Side-chain changes in a minibinder for an Asp23/Gls24 family protein

The target is a bacterial Asp23/Gls24 family envelope stress response protein.

Target sequence: MQKEESRTDLGTISIHKNVIASVASLAACEIDGVKRIGGDFKTGLLEFVGKKAYFAIKVQIDKNEEVNVDIPLVIKYGYNIPEVANKVQENVRRALEKMTDVLIKDINISVQGIEKA

Starting binder: SKEIEQIAEALFSIFEKKIKGKEKKYPEAYKKLEKALKKVKENGSDKDLKEMIKLYLDWARNN

Predicted starting complex, target first:
């Protein structure tokens, strides 16, 4: 008979990642020029395991308990892409630092495309 | 929707930790976030979760 050990800690970390991703999504979409969070990023067939793998914002917590966030964006046509990306990065960092005590290391913005309206 | 409810519960727990020791200072924020959590649990909807996150961010940015 197998016993589960330390699942509570792993479960808490997973829920925190989802909260961070949700807040980051909302903060990114507050910036004028952001059409939506990207949703069709693919890295390989072996990473397709379920709906949780569909979360486009990737949150990683390293061994130093520092948080790295990767945000794919689709930008509205007519906007200055580097300017929007910088504003998104700044707004997301402030939101995460204001709302939690976790240490935010890197916030990486990836512009996947441009869309009208 | 089970994942949406779990996110809302985690967010509320983060709020509670942040106001620990000064709970009486933010009774309005507590009530608003508690109501928002109940809505997420009742509906399990993405829209209700987004509104709860907005309420929390508005509070956090001003406090």
């Amino acid at each position: 008979m197998q016993k589960e050990e330390s699942r509570t800690d792993l479960g808490t970390i997973s829920i925190h990642k989802n909260v961070i991703a949700s807040v980051a999504s909302l903060a990114a979409c507050e910036i004028d020029g952001v059409k939506r969070i990207g949703g069709d990023f693919k890295t390989g067939l072996l990473e397709f395991v379920g709906k949780k793998a569909y979360f486009a914002i990737k949150v990683q917590i390293d061994k130093n308990e520092e948080v790295n966030v990767d945000i794919p964006l689709v930008i509205k046509y007519g906007y200055n892409i580097p300017e929007v990306a910088n504003k998104v990065q700044e707004n997301v960092r402030r939101a995460l630092e204001k709302m939690t005590d976790v240490l935010i290391k890197d916030i990486n913005i990836s512009v996947q495309g441009i869309e009208k309206a | 929707s089970k994942e949406i409810e779990q996110i809302a519960e985690a967010l509320f727990s983060i709020f509670e930790k942040k106001i620990k020791g000064k709970e009486k200072k933010y009774p309005e924020a507590y009530k608003k976030l508690e109501k928002a959590l109940k809505k997420v649990k009742e509906n399990g909807s993405d829209k209700d979760l987004k509104e709860m996150i907005k309420l929390y961010l508005d509070w956090a940015r001003n406090n």

None of these binders has been made or tested; all structures and outcomes are computed.

Q: With asparagine in place of Lys2, proline in place of Glu3 and tyrosine in place of Ala10, is this variant predicted to bind worse than its parent sequence, the starting binder?

A: Yes, far worse, with no reliable pose. Of these first-helix residues, only Ala10 had a steady contact, with target Ile15. Tyrosine may be too bulky there.

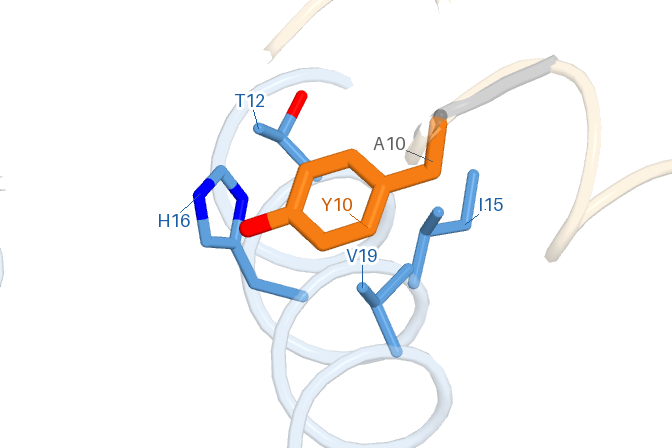
Tyrosine in place of Ala10 near target Ile15 and Val19, with old side chains gray, new ones orange and target residues blue. Only one of the repeated predictions is pictured each time, with dashes for its possible hydrogen bonds; some don't hold up in repeat predictions, and the text doesn't count them.

Q: Would valine in place of Ala10, isoleucine in place of Leu49 and tyrosine in place of Lys50 give a firmer predicted hold?

A: No, far weaker, and the pose is uncertain. In the third helix, Leu49 grazed target Ser22 and Lys50 lay against target Leu26. Position 10 may resist even modest enlargement.

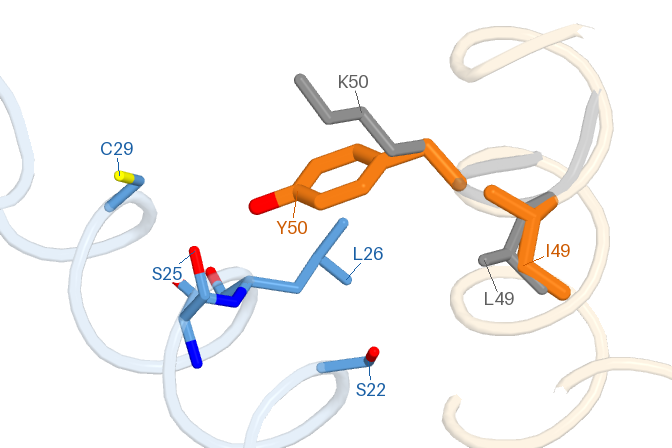
Isoleucine in place of Leu49 and tyrosine in place of Lys50, overlaid near target Ser22 and Leu26.

Q: What is the predicted effect of leucine in place of Ile7 and glycine in place of Ile14?

A: Strongly negative, with no dependable pose. These first-helix isoleucines met target Asn18, Val19 and His16. Glycine removes a side chain and may loosen the helix.

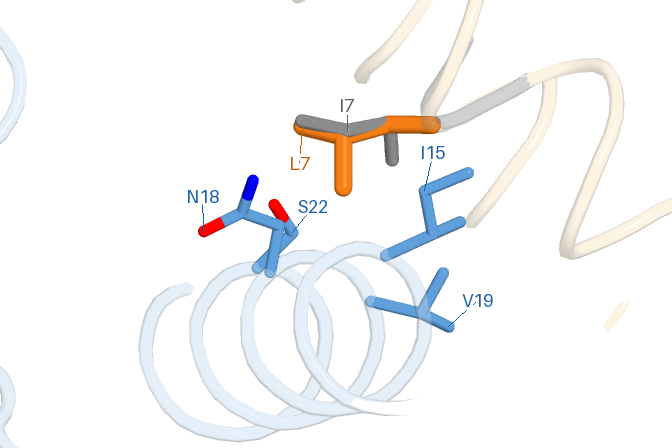
Leucine in place of Ile7, overlaid near target Asn18 and Val19.

Q: Is my colleague right that arginine in place of Lys50, leucine in place of Lys54 and valine in place of Ala60 weaken predicted binding?

A: Yes, and the pose shifts. Arg50 still meets target Leu26, but Leu54 leaves it. Val60, late in the third helix, adds target Arg94 and Ala95 to its Lys98 contact, perhaps displacing binder Leu57, which loses Ala95.

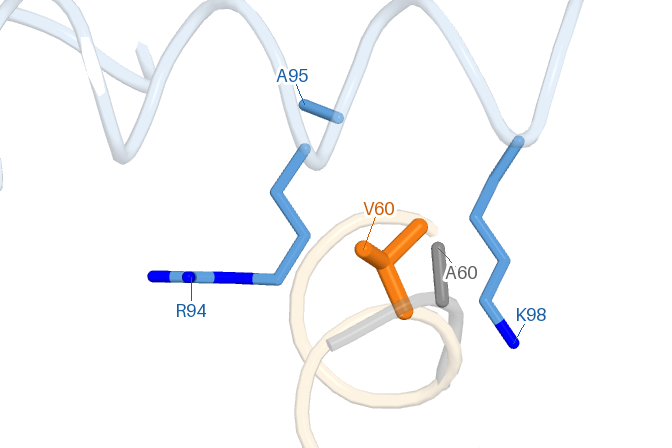
Valine in place of Ala60 beside target Arg94, Ala95 and Lys98.

Q: Before I order tryptophan in place of Lys50 and methionine in place of Lys54, do they hurt predicted binding?

A: Yes, badly, and no clear pose emerges. Both lysines rested on target Leu26. A lysine's stem can cover a hydrophobic residue while its charge stays in water, which neither replacement imitates.

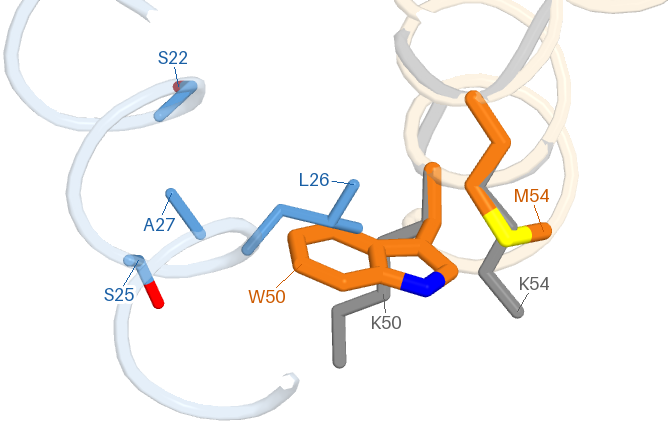
Tryptophan in place of Lys50 and methionine in place of Lys54, overlaid near target Leu26.

Q: Rate tyrosine in place of Gln6, leucine in place of Ile53 and phenylalanine in place of Arg61: predicted to help, hurt or be neutral?

A: They hurt greatly, leaving the pose unresolved. Gln6 brushed target Ile15, and Ile53 covered target Ser22, Val23 and Leu26. Phenylalanine cannot make Arg61's salt bridge from the third helix to target Glu30, one possible cause.

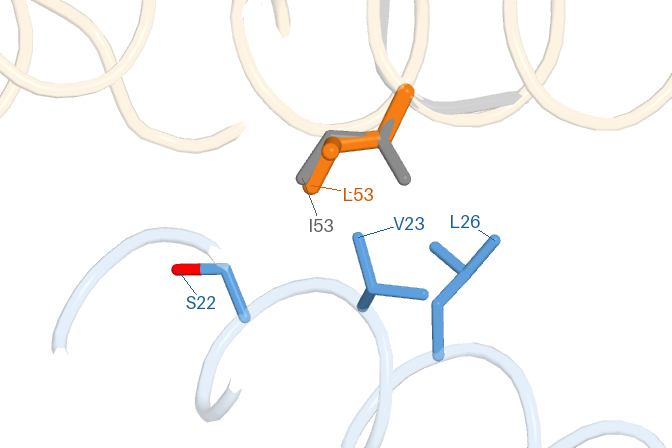
Leucine in place of Ile53, overlaid near target Ser22, Val23 and Leu26.

Q: Is predicted binding worse with alanine in place of Glu3, methionine in place of Ile7 and arginine in place of Tyr56?

A: Yes, it is worse. Position 3 stays free, Met7 keeps target Asn18 and Val19, and Arg56, in the third helix, keeps the hydrogen bond to target Met99's backbone. Binder Lys18 loses Met99, but the contacts explain little.

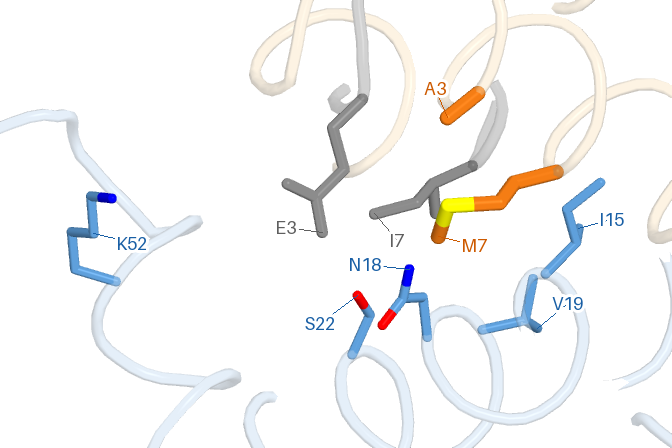
Alanine in place of Glu3 and methionine in place of Ile7 near target Asn18 and Val19.

Q: Would aspartate in place of Glu3 and tyrosine in place of Leu11 tighten the modelled grip?

A: No, it is much looser, without a trustworthy pose. Glu3 had no steady partner, while Leu11, midway along the first helix, skimmed target Val19. A ring may not fit there.

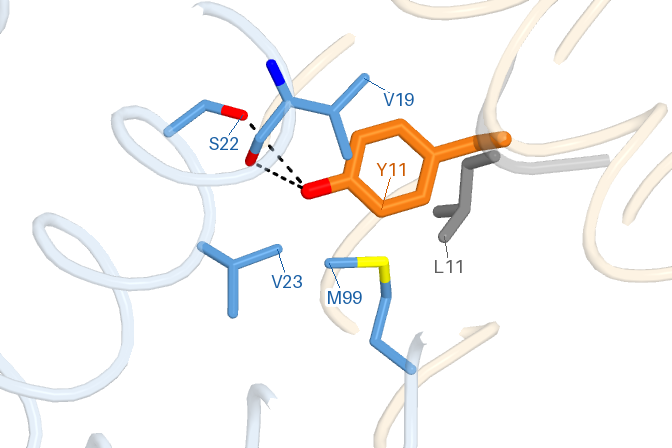
Tyrosine in place of Leu11 near target Val19 and Met99.

Q: What is the predicted effect of threonine in place of Lys50 and methionine in place of Ile53?

A: Positive, and this variant becomes the parent sequence. Thr50 gives up target Leu26, while Met53 retains target Ser22, Val23 and Leu26. Binder Ala60 gains target Met99, and binder Arg61 hydrogen-bonds to target Asn91. Flexible methionine may let the helix settle better, though neither change is tested alone.

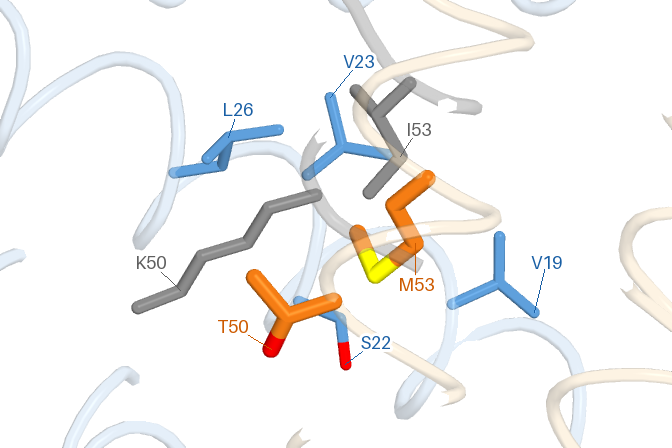
Threonine in place of Lys50 and methionine in place of Ile53 near target Ser22, Val23 and Leu26.

Q: My colleague expects poorer binding with tyrosine in place of Ala10, glutamate in place of Asp46 and alanine in place of Asp58. Does the prediction agree?

A: Yes, emphatically, and no pose is convincing. Asp46, in a loop, formed a salt bridge with target Lys52, while Asp58 had no steady partner. Crowding near target Ile15 and Val19 is again plausible.

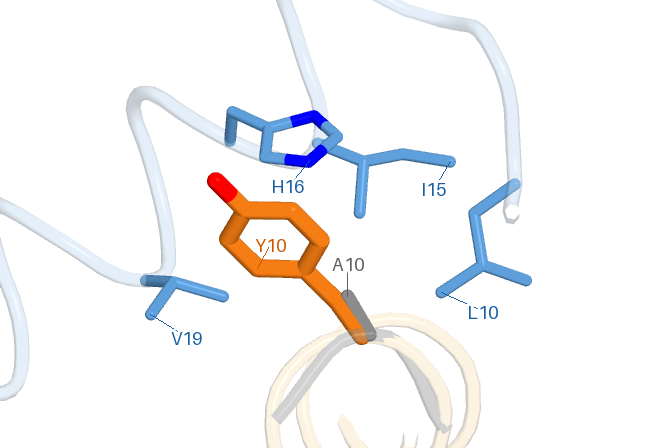
Tyrosine in place of Ala10, overlaid near target Ile15 and Val19.

Q: If I order arginine in place of Lys31, glutamate in place of Asp46 and alanine in place of Glu51, does predicted binding suffer?

A: No, it is essentially neutral, and the parent sequence stays. Positions 31 and 51, in the second and third helices, remain out of steady contact. Glu46 trades the bridge to target Lys52 for a faint touch on Lys51, so that bridge seems dispensable.

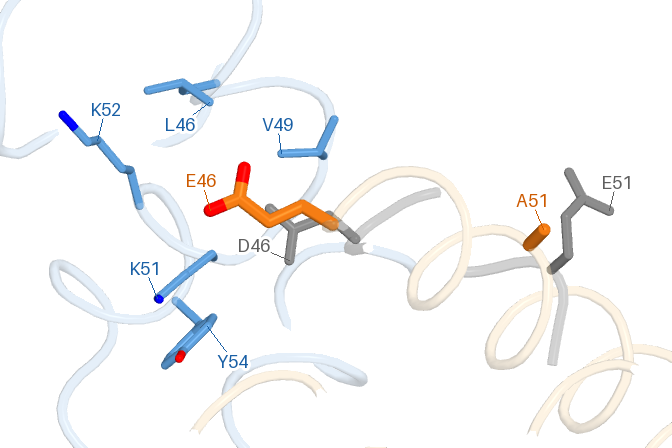
Glutamate in place of Asp46 and alanine in place of Glu51, with target Lys51 and Lys52.

Q: How do tryptophan in place of Lys18, alanine in place of Leu57 and glutamine in place of Arg61 rate in the prediction?

A: They hurt severely, and the pose is in doubt. The changes remove the charges that paired with target Asp101 and Glu30, along with Leu57's hydrophobic cover for target Leu26, Ala95 and Met99. Any of these could matter.

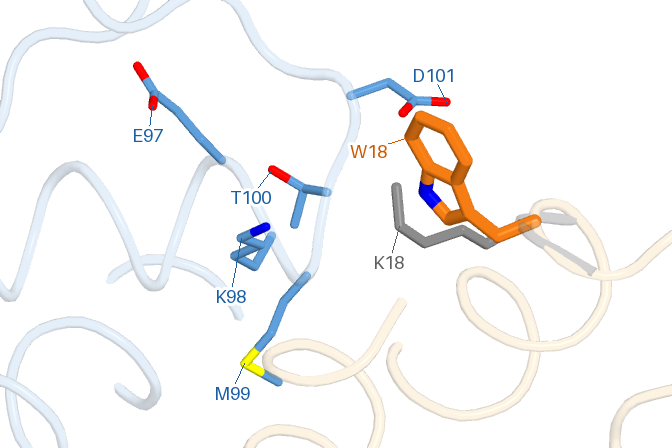
Tryptophan in place of Lys18, overlaid near target Lys98, Met99 and Asp101.

Q: Is the binder predicted to be worse with valine in place of Ile7, phenylalanine in place of Met53 and phenylalanine in place of Tyr56?

A: Yes, far worse. The shorter Val7 loses target Val19, which Phe53 now reaches. Phe56 still touches target Met99 but has no hydroxyl for the backbone hydrogen bond. Binder Lys18 also loses its bridge to target Asp101.

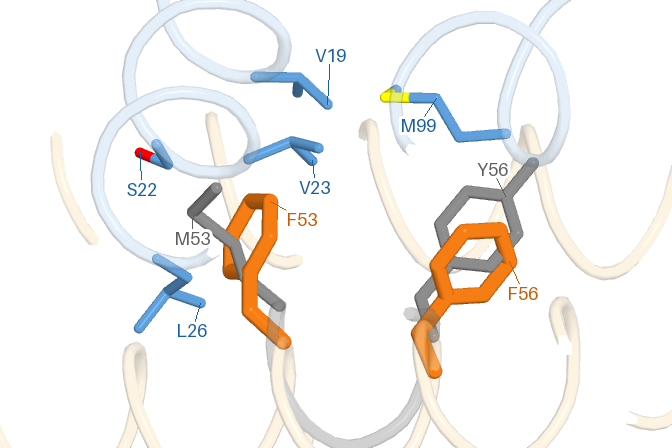
Phenylalanine in place of both Met53 and Tyr56 near target Val19, Leu26 and Met99.

Q: Would the modelled hold be firmer with glutamine in place of Lys54, histidine in place of Tyr56 and tyrosine in place of Leu57?

A: No, much less firm, with no settled pose. The original third-helix residues covered target Leu26, Ala95 and Met99, a nonpolar patch that may suit more polar side chains poorly.

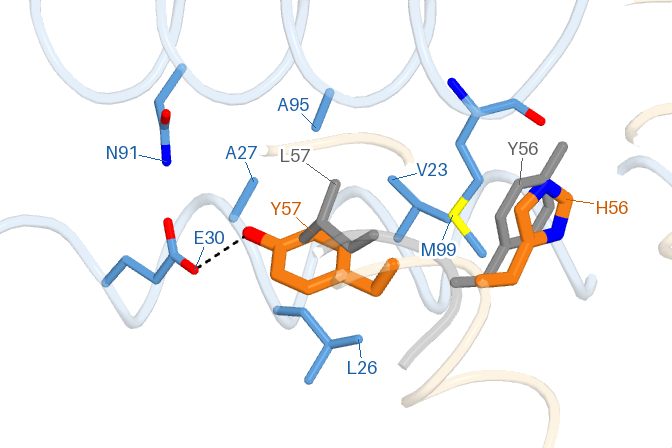
Histidine in place of Tyr56 and tyrosine in place of Leu57 near target Leu26, Ala95 and Met99.

Q: What effect is predicted for lysine in place of Leu11, alanine in place of Lys18 and tryptophan in place of Leu57?

A: Sharply negative, and the binder cannot be placed reliably. Lys11 would bring charge near hydrophobic target Val19 and Met99, Ala18 cannot bridge to target Asp101, and tryptophan may overfill Leu57's place.

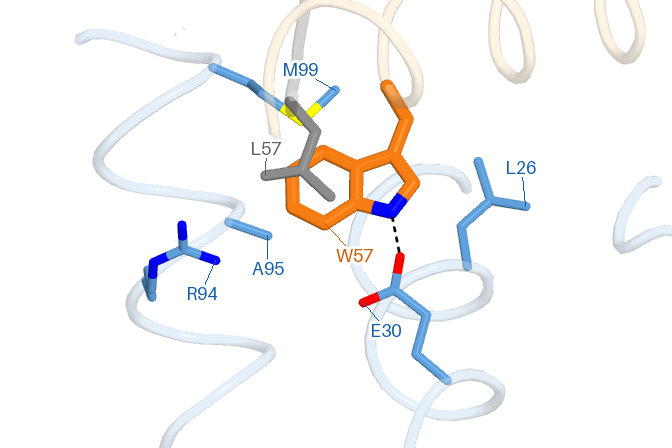
Tryptophan in place of Leu57 near target Leu26, Ala95 and Met99.

Q: Is it true, as my colleague thinks, that valine in place of Ile7 and tyrosine in place of Leu57 lower predicted binding?

A: Yes, greatly. Val7 again loses target Val19. Tyr57 hydrogen-bonds to target Glu30 but leaves Ala95, the pose shifts, and binder Lys54 and Ala60 lose target Leu26 and Lys98. The new bond apparently cannot offset the disturbed fit.

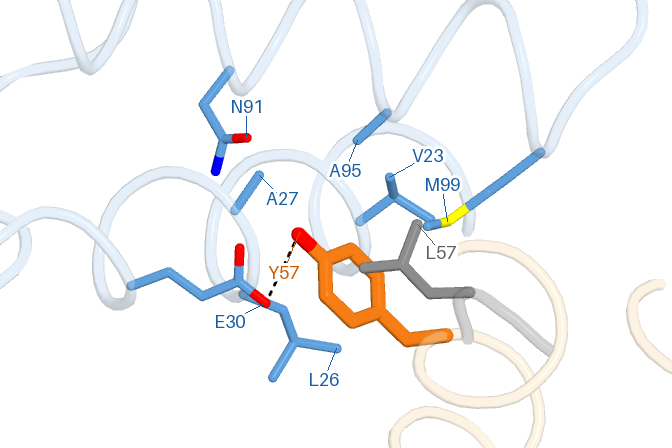
Tyrosine in place of Leu57 near target Leu26, Glu30 and Ala95.

Q: Before ordering, should I expect asparagine in place of Lys2, glutamate in place of Gln6 and leucine in place of Ile14 to hurt binding?

A: No, they are predicted to help, and this variant becomes the parent sequence. Asn2 stays free, and Glu6 leans more fully on target Ile15. Leu14 keeps target Thr100 but releases His16 and Val19. Binder Leu11 settles against Val19, and binder Lys17 forms a salt bridge with target Asp101. The first helix may sit better, though no single change can be credited.

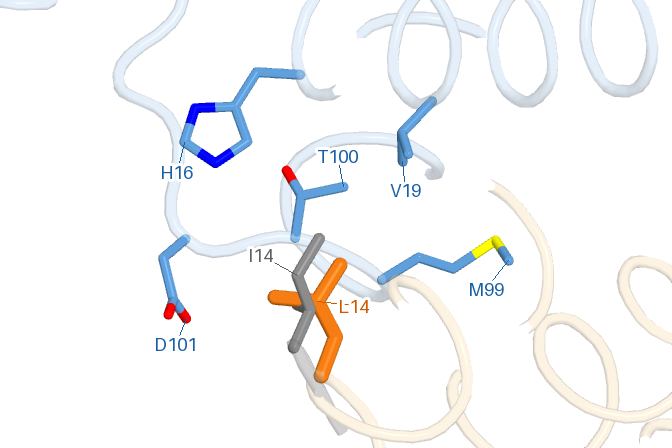
Leucine in place of Ile14 near target His16, Val19 and Thr100.

Q: Rate proline in place of Glu3, valine in place of Ile4 and glutamate in place of Asp46: predicted to help, hurt or be neutral?

A: Neutral, so the parent sequence stays. Pro3 exchanges a hydrogen bond to target Asn18 and contact with Phe55 for target Phe48 and Ala53. Val4 grazes target Leu46, and Glu46 moves there from target Lys51. These positions appear tolerant.

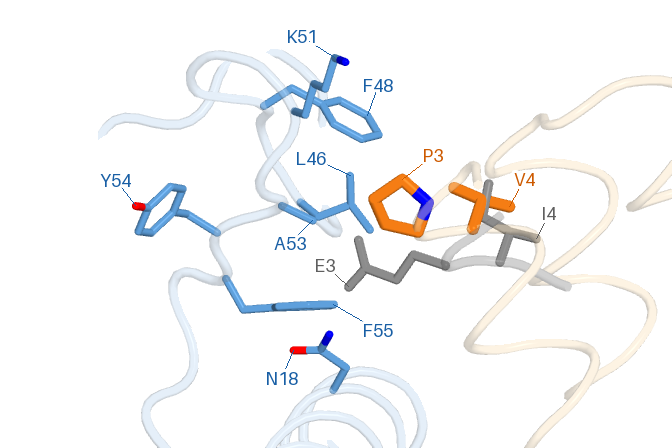
Proline in place of Glu3 and valine in place of Ile4 near target Asn18, Leu46 and Phe48.

The best design carries Asn2, Glu6, Leu14, Thr50 and Met53. It has a confidently modelled interface and is predicted to bind far better than the start.

Final binder: SNEIEEIAEALFSLFEKKIKGKEKKYPEAYKKLEKALKKVKENGSDKDLTEMMKLYLDWARNN

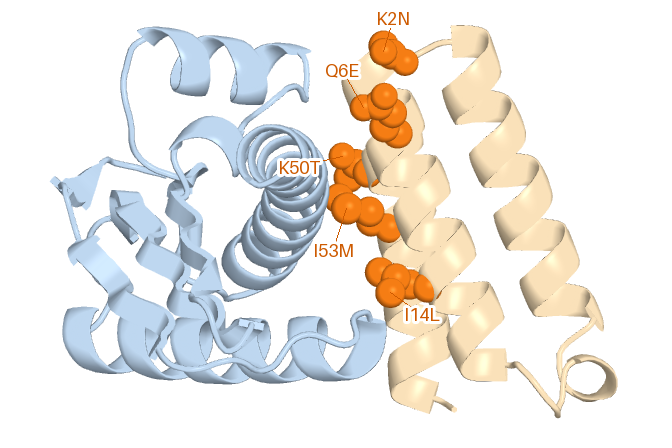
The final complex, with the target pale blue, the binder pale orange and side chains changed from the start as orange spheres.

Because changes always come in groups, each preference is an inference. The predictions favor moderately sized hydrophobic side chains on the binder's first and third helices: Ile7 and Leu11 at target Val19, Leu14 at target Thr100, Met53 at target Leu26, and Leu57 at target Ala95 and Met99. Around these, they favor Tyr56 bonding to target Met99's backbone, Lys54 over target Leu26, and positive charges at positions 17, 18 and 61, near target Asp101 and Glu30. They disfavor enlarging Ala10 or Ala60, placing aromatic rings at positions 11, 50, 53 or 57, and trimming the side chains at positions 7, 14 or 57.